The target is a CdiI immunity protein domain-containing protein from Pseudomonadota.

Target sequence: MLLTTNIDIMLEGTLNQDFDYITGAETIDDAIDIYTKELTTQDRQALKKEVLAFLSNDDDIIKFEFKSRYVNYFSPEDGKGLLLRVLEGIEKAEQDK

Starting binder: PSEAEIAAMTPEEVERLVVAVLESGVNRVAGIKRIFVAVRNNPELKAAFRAVLVEYRRRKRAQ

Predicted complex (target, then binder):
């Protein structure tokens, strides 16, 4: 069973079509970096675990599970790429610490 | 305010809080995240959170 509490909070709450007004960033890439940098260490690690678990599935499962949860915010086609980019942002934020 | 305090708000109070956080310019990401965490399991408050962001975007695009 996929635990997605922190992914839900991220996508539904911040990194959606309102990301520019919430983060001040002009691009989703910059918004991801801002979001992951501003997380607490605890929340960043929790998010990382969820993202890694989600991505450990086959591509068909990733697409299906992403669609079932986030189709109102993102195309299912974009889901894997988005989560990989978030993982990159998390790892970048970890290095800056 | 705490997550418990936010969860006890009316829809109108949530809407005002979201606007206040967005306009403050300080810790907007953390503030918006805290509000969303507090309201995400209450359909009425979650709807208020979403509605005010839609309206905020519409106003800013008109400017």
């Amino acid at each position: 069973m996929l635990l997605t509490t922190n992914i839900d909070i991220m996508l539904e709450g911040t990194l959606n079509q309102d990301f520019d007004y919430i983060t001040g960033a002009e691009t989703i890439d910059d918004a991801i970096d801002i979001y992951t940098k501003e997380l607490t260490t605890q929340d960043r690690q929790a998010l990382k675990k969820e993202v890694l678990a989600f991505l450990s599935n086959d591509d068909d499962i990733i697409k299906f599970e992403f669609k079932s949860r986030y189709v109102n915010y993102f195309s299912p086609e974009d889901g894997k790429g988005l989560l990989l980019r978030v993982l990159e942002g998390i790892e970048k934020a970890e290095q800056d610490k | 305010p705490s997550e418990a305090e936010i969860a006890a708000m009316t829809p109108e109070e949530v809407e005002r809080l979201v606007v206040a956080v967005l306009e403050s310019g300080v810790n907007r990401v953390a503030g918006i995240k805290r509000i969303f965490v507090a309201v995400r399991n209450n359909p009425e408050l979650k709807a208020a959170f979403r509605a005010v962001l839609v309206e905020y975007r519409r106003r800013k695009r008109a400017q």

All structures here are computed, and the effects on binding are predicted from them rather than measured.

## Round 1: R50→Y + R61→E

In binder helix 4, R50 hydrogen-bonds to the backbone of target E12 and forms a salt bridge with target D18, while R61 grazes target Y21. The double mutant ranks better and becomes the running best. Y50 keeps the backbone bond without the salt bridge, and E61 makes no lasting contact. The contacts do not explain the gain, and neither mutation can be credited alone.

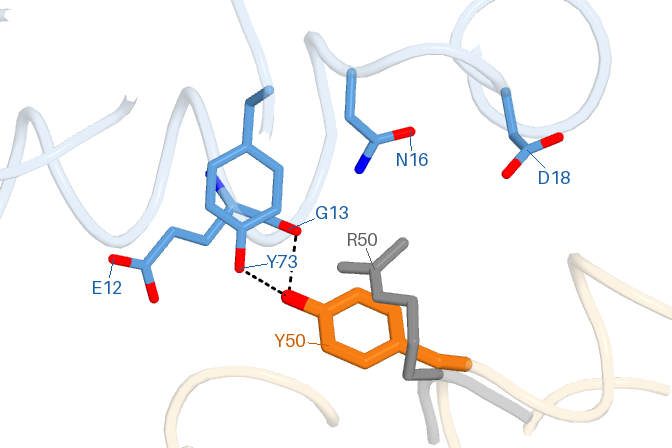
R50→Y, with the old side chain gray, the new one orange, and target E12, D18, Y73 and their neighbors blue. Here and below, any dashes link polar atoms that lie close in one sampled model; the discussion ignores those that don't recur across predictions.

## Round 2: V54→G

Binder V54, in helix 4, has no stable contact with the target. Glycine is predicted to boost binding greatly and is carried forward. G54 only brushes target D18, but binder R57 gains a salt bridge with target D20 and a hydrogen bond to the backbone of target Q17. Removing the branched side chain may give R57, one turn away, room to settle.

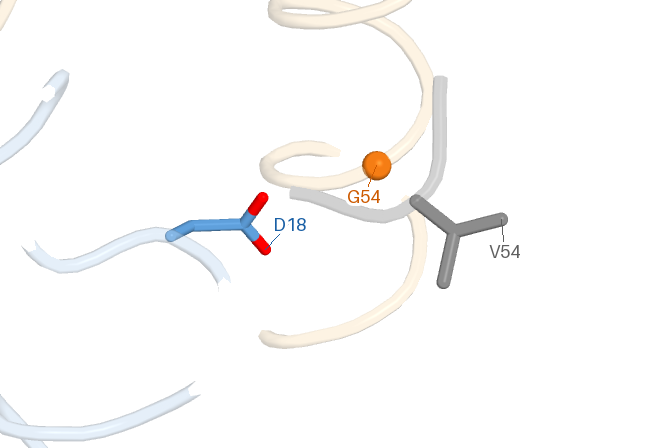
V54→G beside target D18.

## Round 3: A30→P + V52→G

Binder A30, in helix 3, lightly touches target E38, while V52 in helix 4 has no regular target partner. The pair ranks better and joins the running best. Neither position adds contacts, but binder L22 regains packing on target I22, and binder R28 moves its hydrogen bond from the backbone of target I22 to that of Y21. A small shift of the helices, from either mutation, may be responsible.

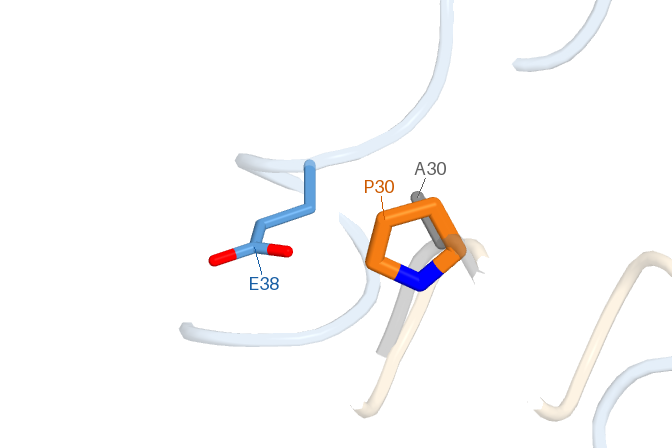
A30→P beside target E38.

## Round 4: V29→R + Y56→V

Binder V29, in helix 3, nestles among target I22, T23, Y35 and E38, and Y56 in helix 4 rests on target Y21. This variant is predicted to bind far worse and is dropped. V56 still meets Y21 and R29 forms a salt bridge with E38, but binder K33 loses target Y35, L39 and D43. The long arginine may displace this nearby lysine, though losing the aromatic ring at 56 could also matter.

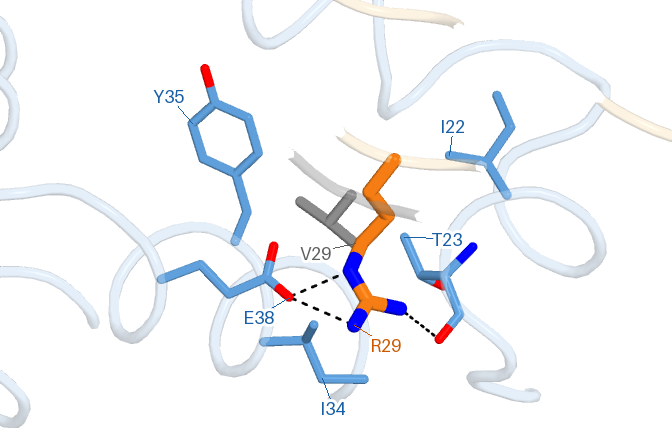
V29→R among target I22, T23, I34, Y35 and E38.

## Round 5: R40→M

From a binder loop, R40 pairs with target D8 and lies against target I9. Methionine ranks far worse and is rejected. The variant cannot be placed reliably on the target, so its contacts are unknown. A neutral side chain may be a poor match for the acidic surface around D8.

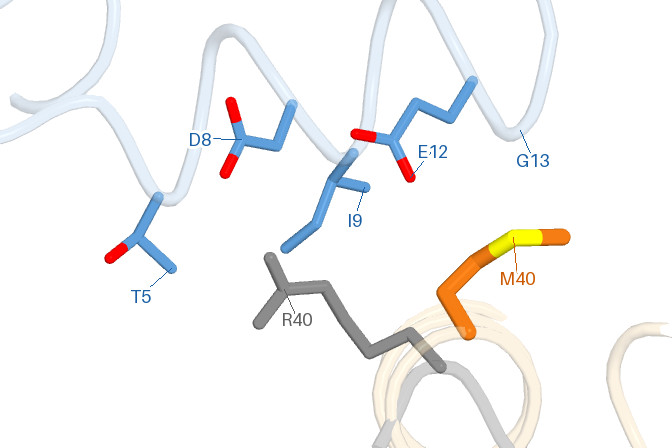
R40→M laid onto the earlier design's pose, near target D8, I9 and E12.

## Round 6: K46→R + Y56→S

In binder helix 4, K46 forms a salt bridge with target E12, and Y56 packs against target Y21. Together the mutations are predicted to diminish binding, so neither is kept. R46 retains the bridge and adds a hydrogen bond to target Y73, while S56 touches and hydrogen-bonds to Y21. These bonds may not repay the loss of tyrosine's broad surface, although the two effects cannot be separated.

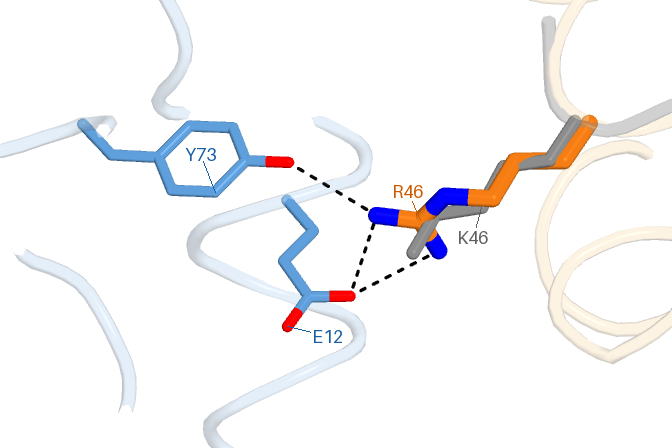
K46→R with target E12 and Y73.

## Round 7: R28→V + K33→L

In binder helix 3, R28 bonds to the backbone of target Y21, while K33 lies across target I9, Y35 and L39 and pairs with D43. The ranking is about the same, and the running best stands. V28 packs against target I22, L33 only skims the lysine's packing partners, and binder Y50 loses a hydrogen bond to target Y73. Either the lost contacts contribute little or the new packing offsets them, so displacing K33 may not fully explain round 4.

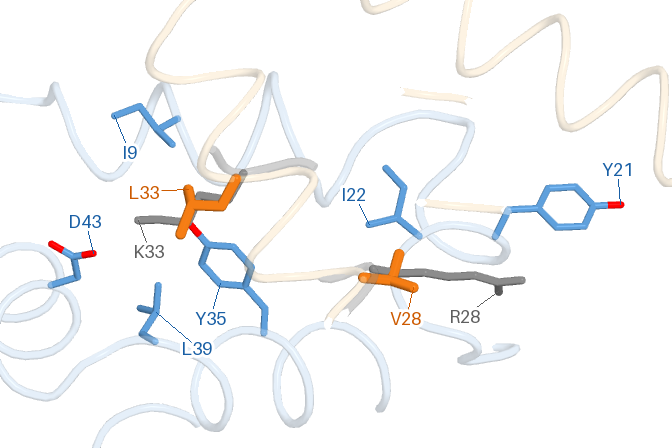
R28→V + K33→L with target I9, Y21, I22, Y35, L39 and D43.

## Round 8: L53→R + R57→F

In binder helix 4, L53 sits against target D18 and I22. Nearby R57 forms salt bridges with target D18 and D20, bonds to the Q17 backbone and leans on Y21. The variant ranks far worse and is discarded. No dependable bound arrangement emerges. Phenylalanine cannot replace arginine's polar bonds, and a charge at 53 may sit poorly against I22, so either could be the cause.

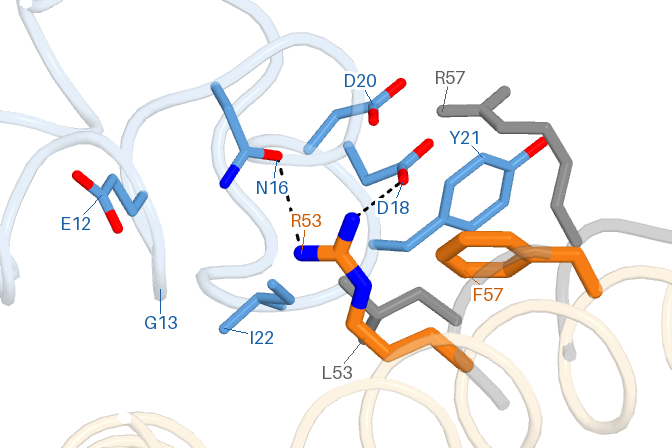
L53→R + R57→F near target D18, D20, Y21 and I22.

## Round 9: R40→K

The binder's loop residue R40 contacts target D8 and I9. With lysine, predicted binding is essentially unchanged, and arginine stays. K40 still packs against I9 but lacks the D8 salt bridge. Set beside methionine, this suggests that positive charge near the acidic patch matters more than one particular ion pair.

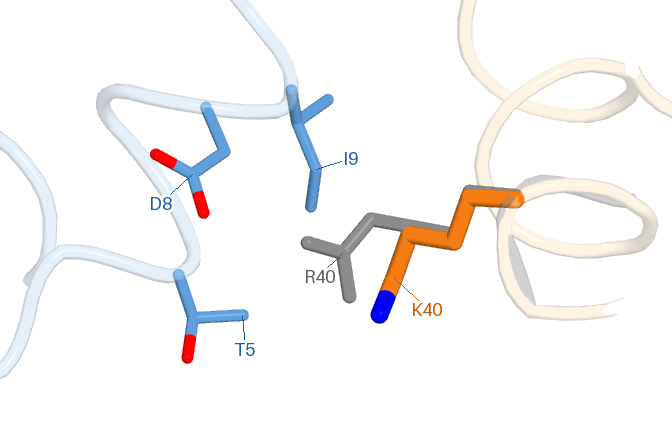
R40→K with target T5, D8 and I9.

## Round 10: P30→R

P30, in binder helix 3, just reaches target E38. Arginine ranks about level with it and is not adopted. R30 makes both a salt bridge and a backbone hydrogen bond with E38. Such bonds may earn little at the edge of an interface, where water competes and a long side chain must give up flexibility.

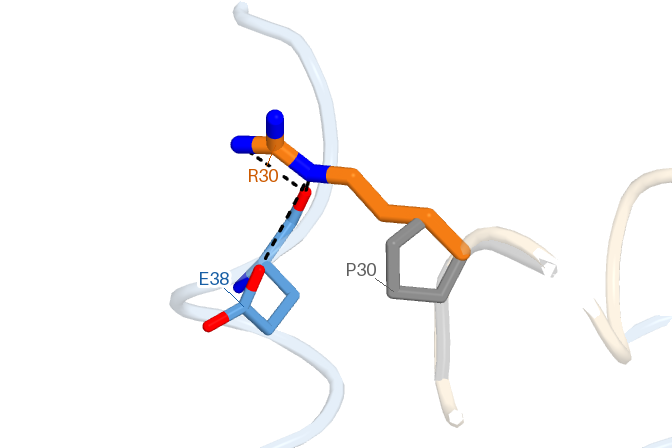
P30→R beside target E38.

## Round 11: L22→W + K46→N

Binder L22, in helix 2, touches target I22, and K46 in helix 4 pairs with target E12. The combination is predicted to diminish binding sharply and is set aside. Neither new residue holds a target contact, and binder R28, Y50 and L53 lose their links to target Y21, Y73 and D18, respectively. Tryptophan may be too bulky to fit, and neutral asparagine too short to reach E12.

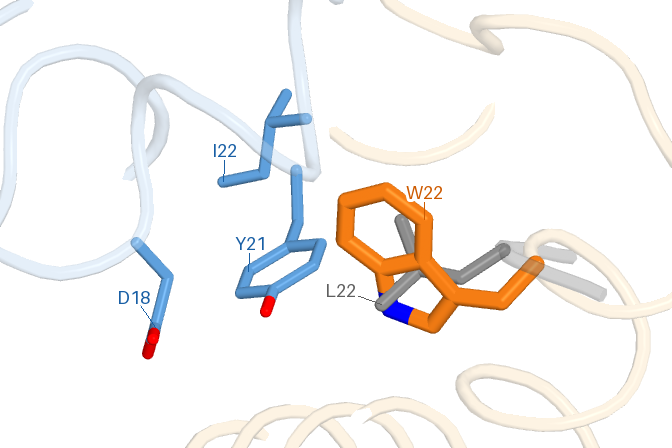
L22→W near target D18, Y21 and I22.

## Round 12: F36→N + L53→N

Binder F36, in helix 3, covers target I9, E12 and G13, while L53 in helix 4 meets target D18 and I22. The variant is predicted to bind much worse and is not kept. N36 bonds to the I9 backbone and touches G13, N53 loses I22, and binder K33 loses target Y35. Small polar groups probably replace hydrophobic packing poorly at one or both sites.

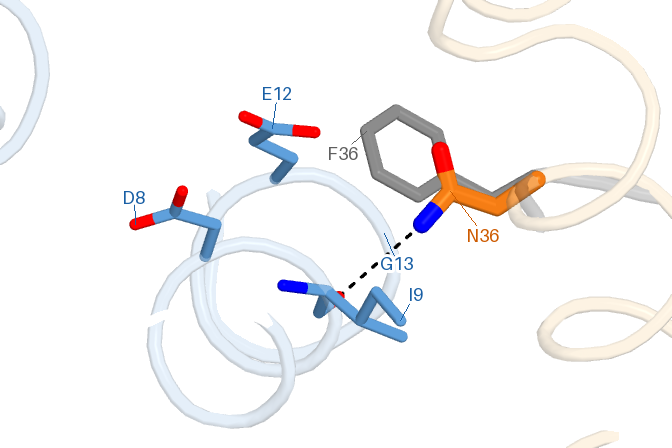
F36→N with target D8, I9, E12 and G13.

## Round 13: F36→K + L53→M

The same binder residues change again: F36, over target I9, E12 and G13, and L53, against target D18 and I22. This pair ranks far worse, leaving the running best in place. Its placement is too uncertain to read contacts from. Methionine resembles leucine, so suspicion falls on losing the flat ring over G13, but no variant tests that alone.

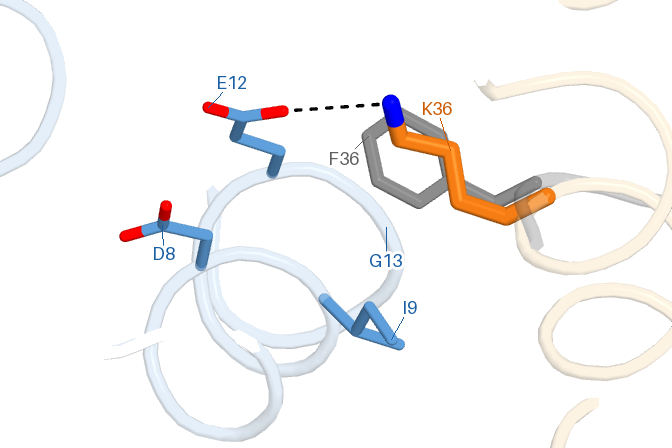
F36→K near target D8, I9, E12 and G13.

## Round 14: P30→D

Binder P30, in helix 3, makes glancing contact with target E38. Aspartate leaves the ranking about the same, and proline is retained. D30 likewise only grazes E38. Since either charge is tolerated, this position appears to contribute little directly.

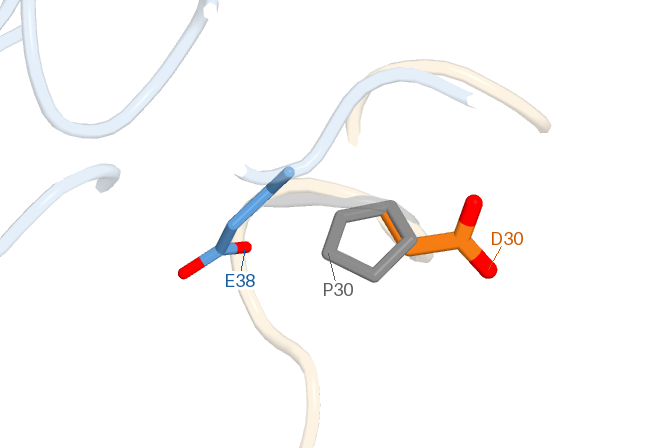
P30→D beside target E38.

## Round 15: I32→Y + F49→E

Binder I32, in helix 3, presses on target I22, and F49 in helix 4 lies over target G13. The mutant is predicted to bind far worse and is dropped. Y32 keeps I22, but E49 has no stable contact. Binder residues 28 to 30 gain contacts with target T23 and E38, while binder R40 loses target D8 and I9. The larger tyrosine may tilt helix 3, or a charge replacing F49 may disrupt hydrophobic packing.

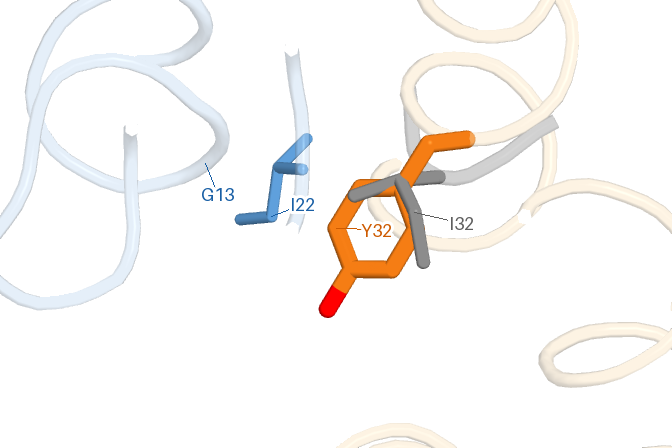
I32→Y with target G13 and I22.

## Round 16: N41→G

N41 lies in a binder loop, without any persistent target contact. Glycine makes no appreciable difference to predicted binding and is not carried forward. G41 also stays clear of the target, which probably explains the tolerance.

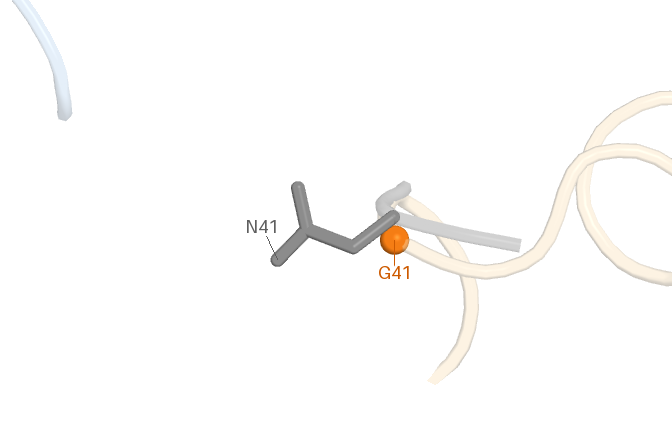
N41→G, with no target residue close enough to draw.

## Round 17: V37→E + F49→Y

Binder V37, in helix 3, touches target I9, and F49 in helix 4 covers target G13. The variant ranks about the same, so the running best holds. E37 keeps I9 but approaches the like charge of target D43, while Y49 stays on G13 and bonds to its backbone. Preserved packing may be enough, or the new bond may offset the repulsion.

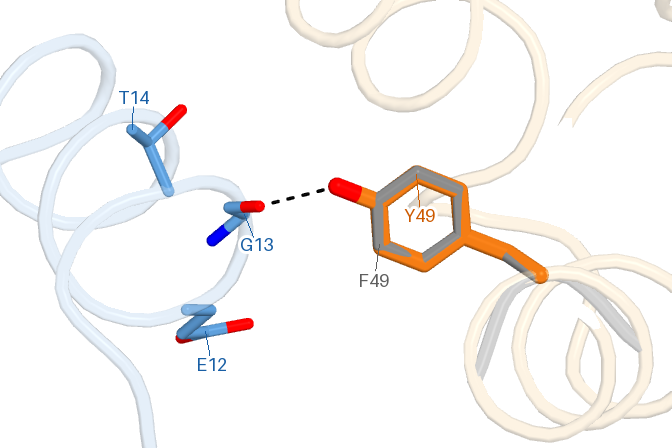
F49→Y with target E12, G13 and T14.

## What the target wants

The best design is that of round 3, carrying A30→P + R50→Y + V52→G + V54→G + R61→E. It ranks far better than the start, and its interface is predicted with confidence.

Final binder: PSEAEIAAMTPEEVERLVVAVLESGVNRVPGIKRIFVAVRNNPELKAAFYAGLGEYRRRKEAQ

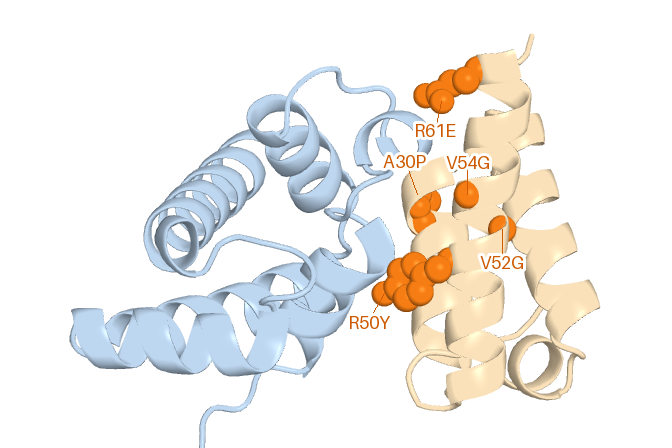
The final complex, with the target pale blue, the binder pale orange and side chains that differ from the start as orange spheres.

The predictions favor a hydrophobic center: aromatic rings at binder positions 36 and 49 over target G13, and aliphatic side chains at binder positions 22, 29, 32 and 53 around target I22. This evidence comes from paired mutations, so each individual role is an inference.

Around that center, they favor positive charge facing the target's acids, with binder R40 or K40 near D8, K46 at E12, and R57 at D18 and D20. Binder Y50 bonds to target E12 and Y73, while binder Y56, K60 and E61 engage target Y21. Glycine at binder position 54 gives the clearest single gain, whereas positions 30 and 41 tolerate the substitutions tried.

The predictions disfavor charged, small polar or oversized residues in the center, removing the positive charge at 40, 46 or 57, and shrinking Y56. Extra hydrogen bonds or salt bridges do not by themselves ensure better predicted binding.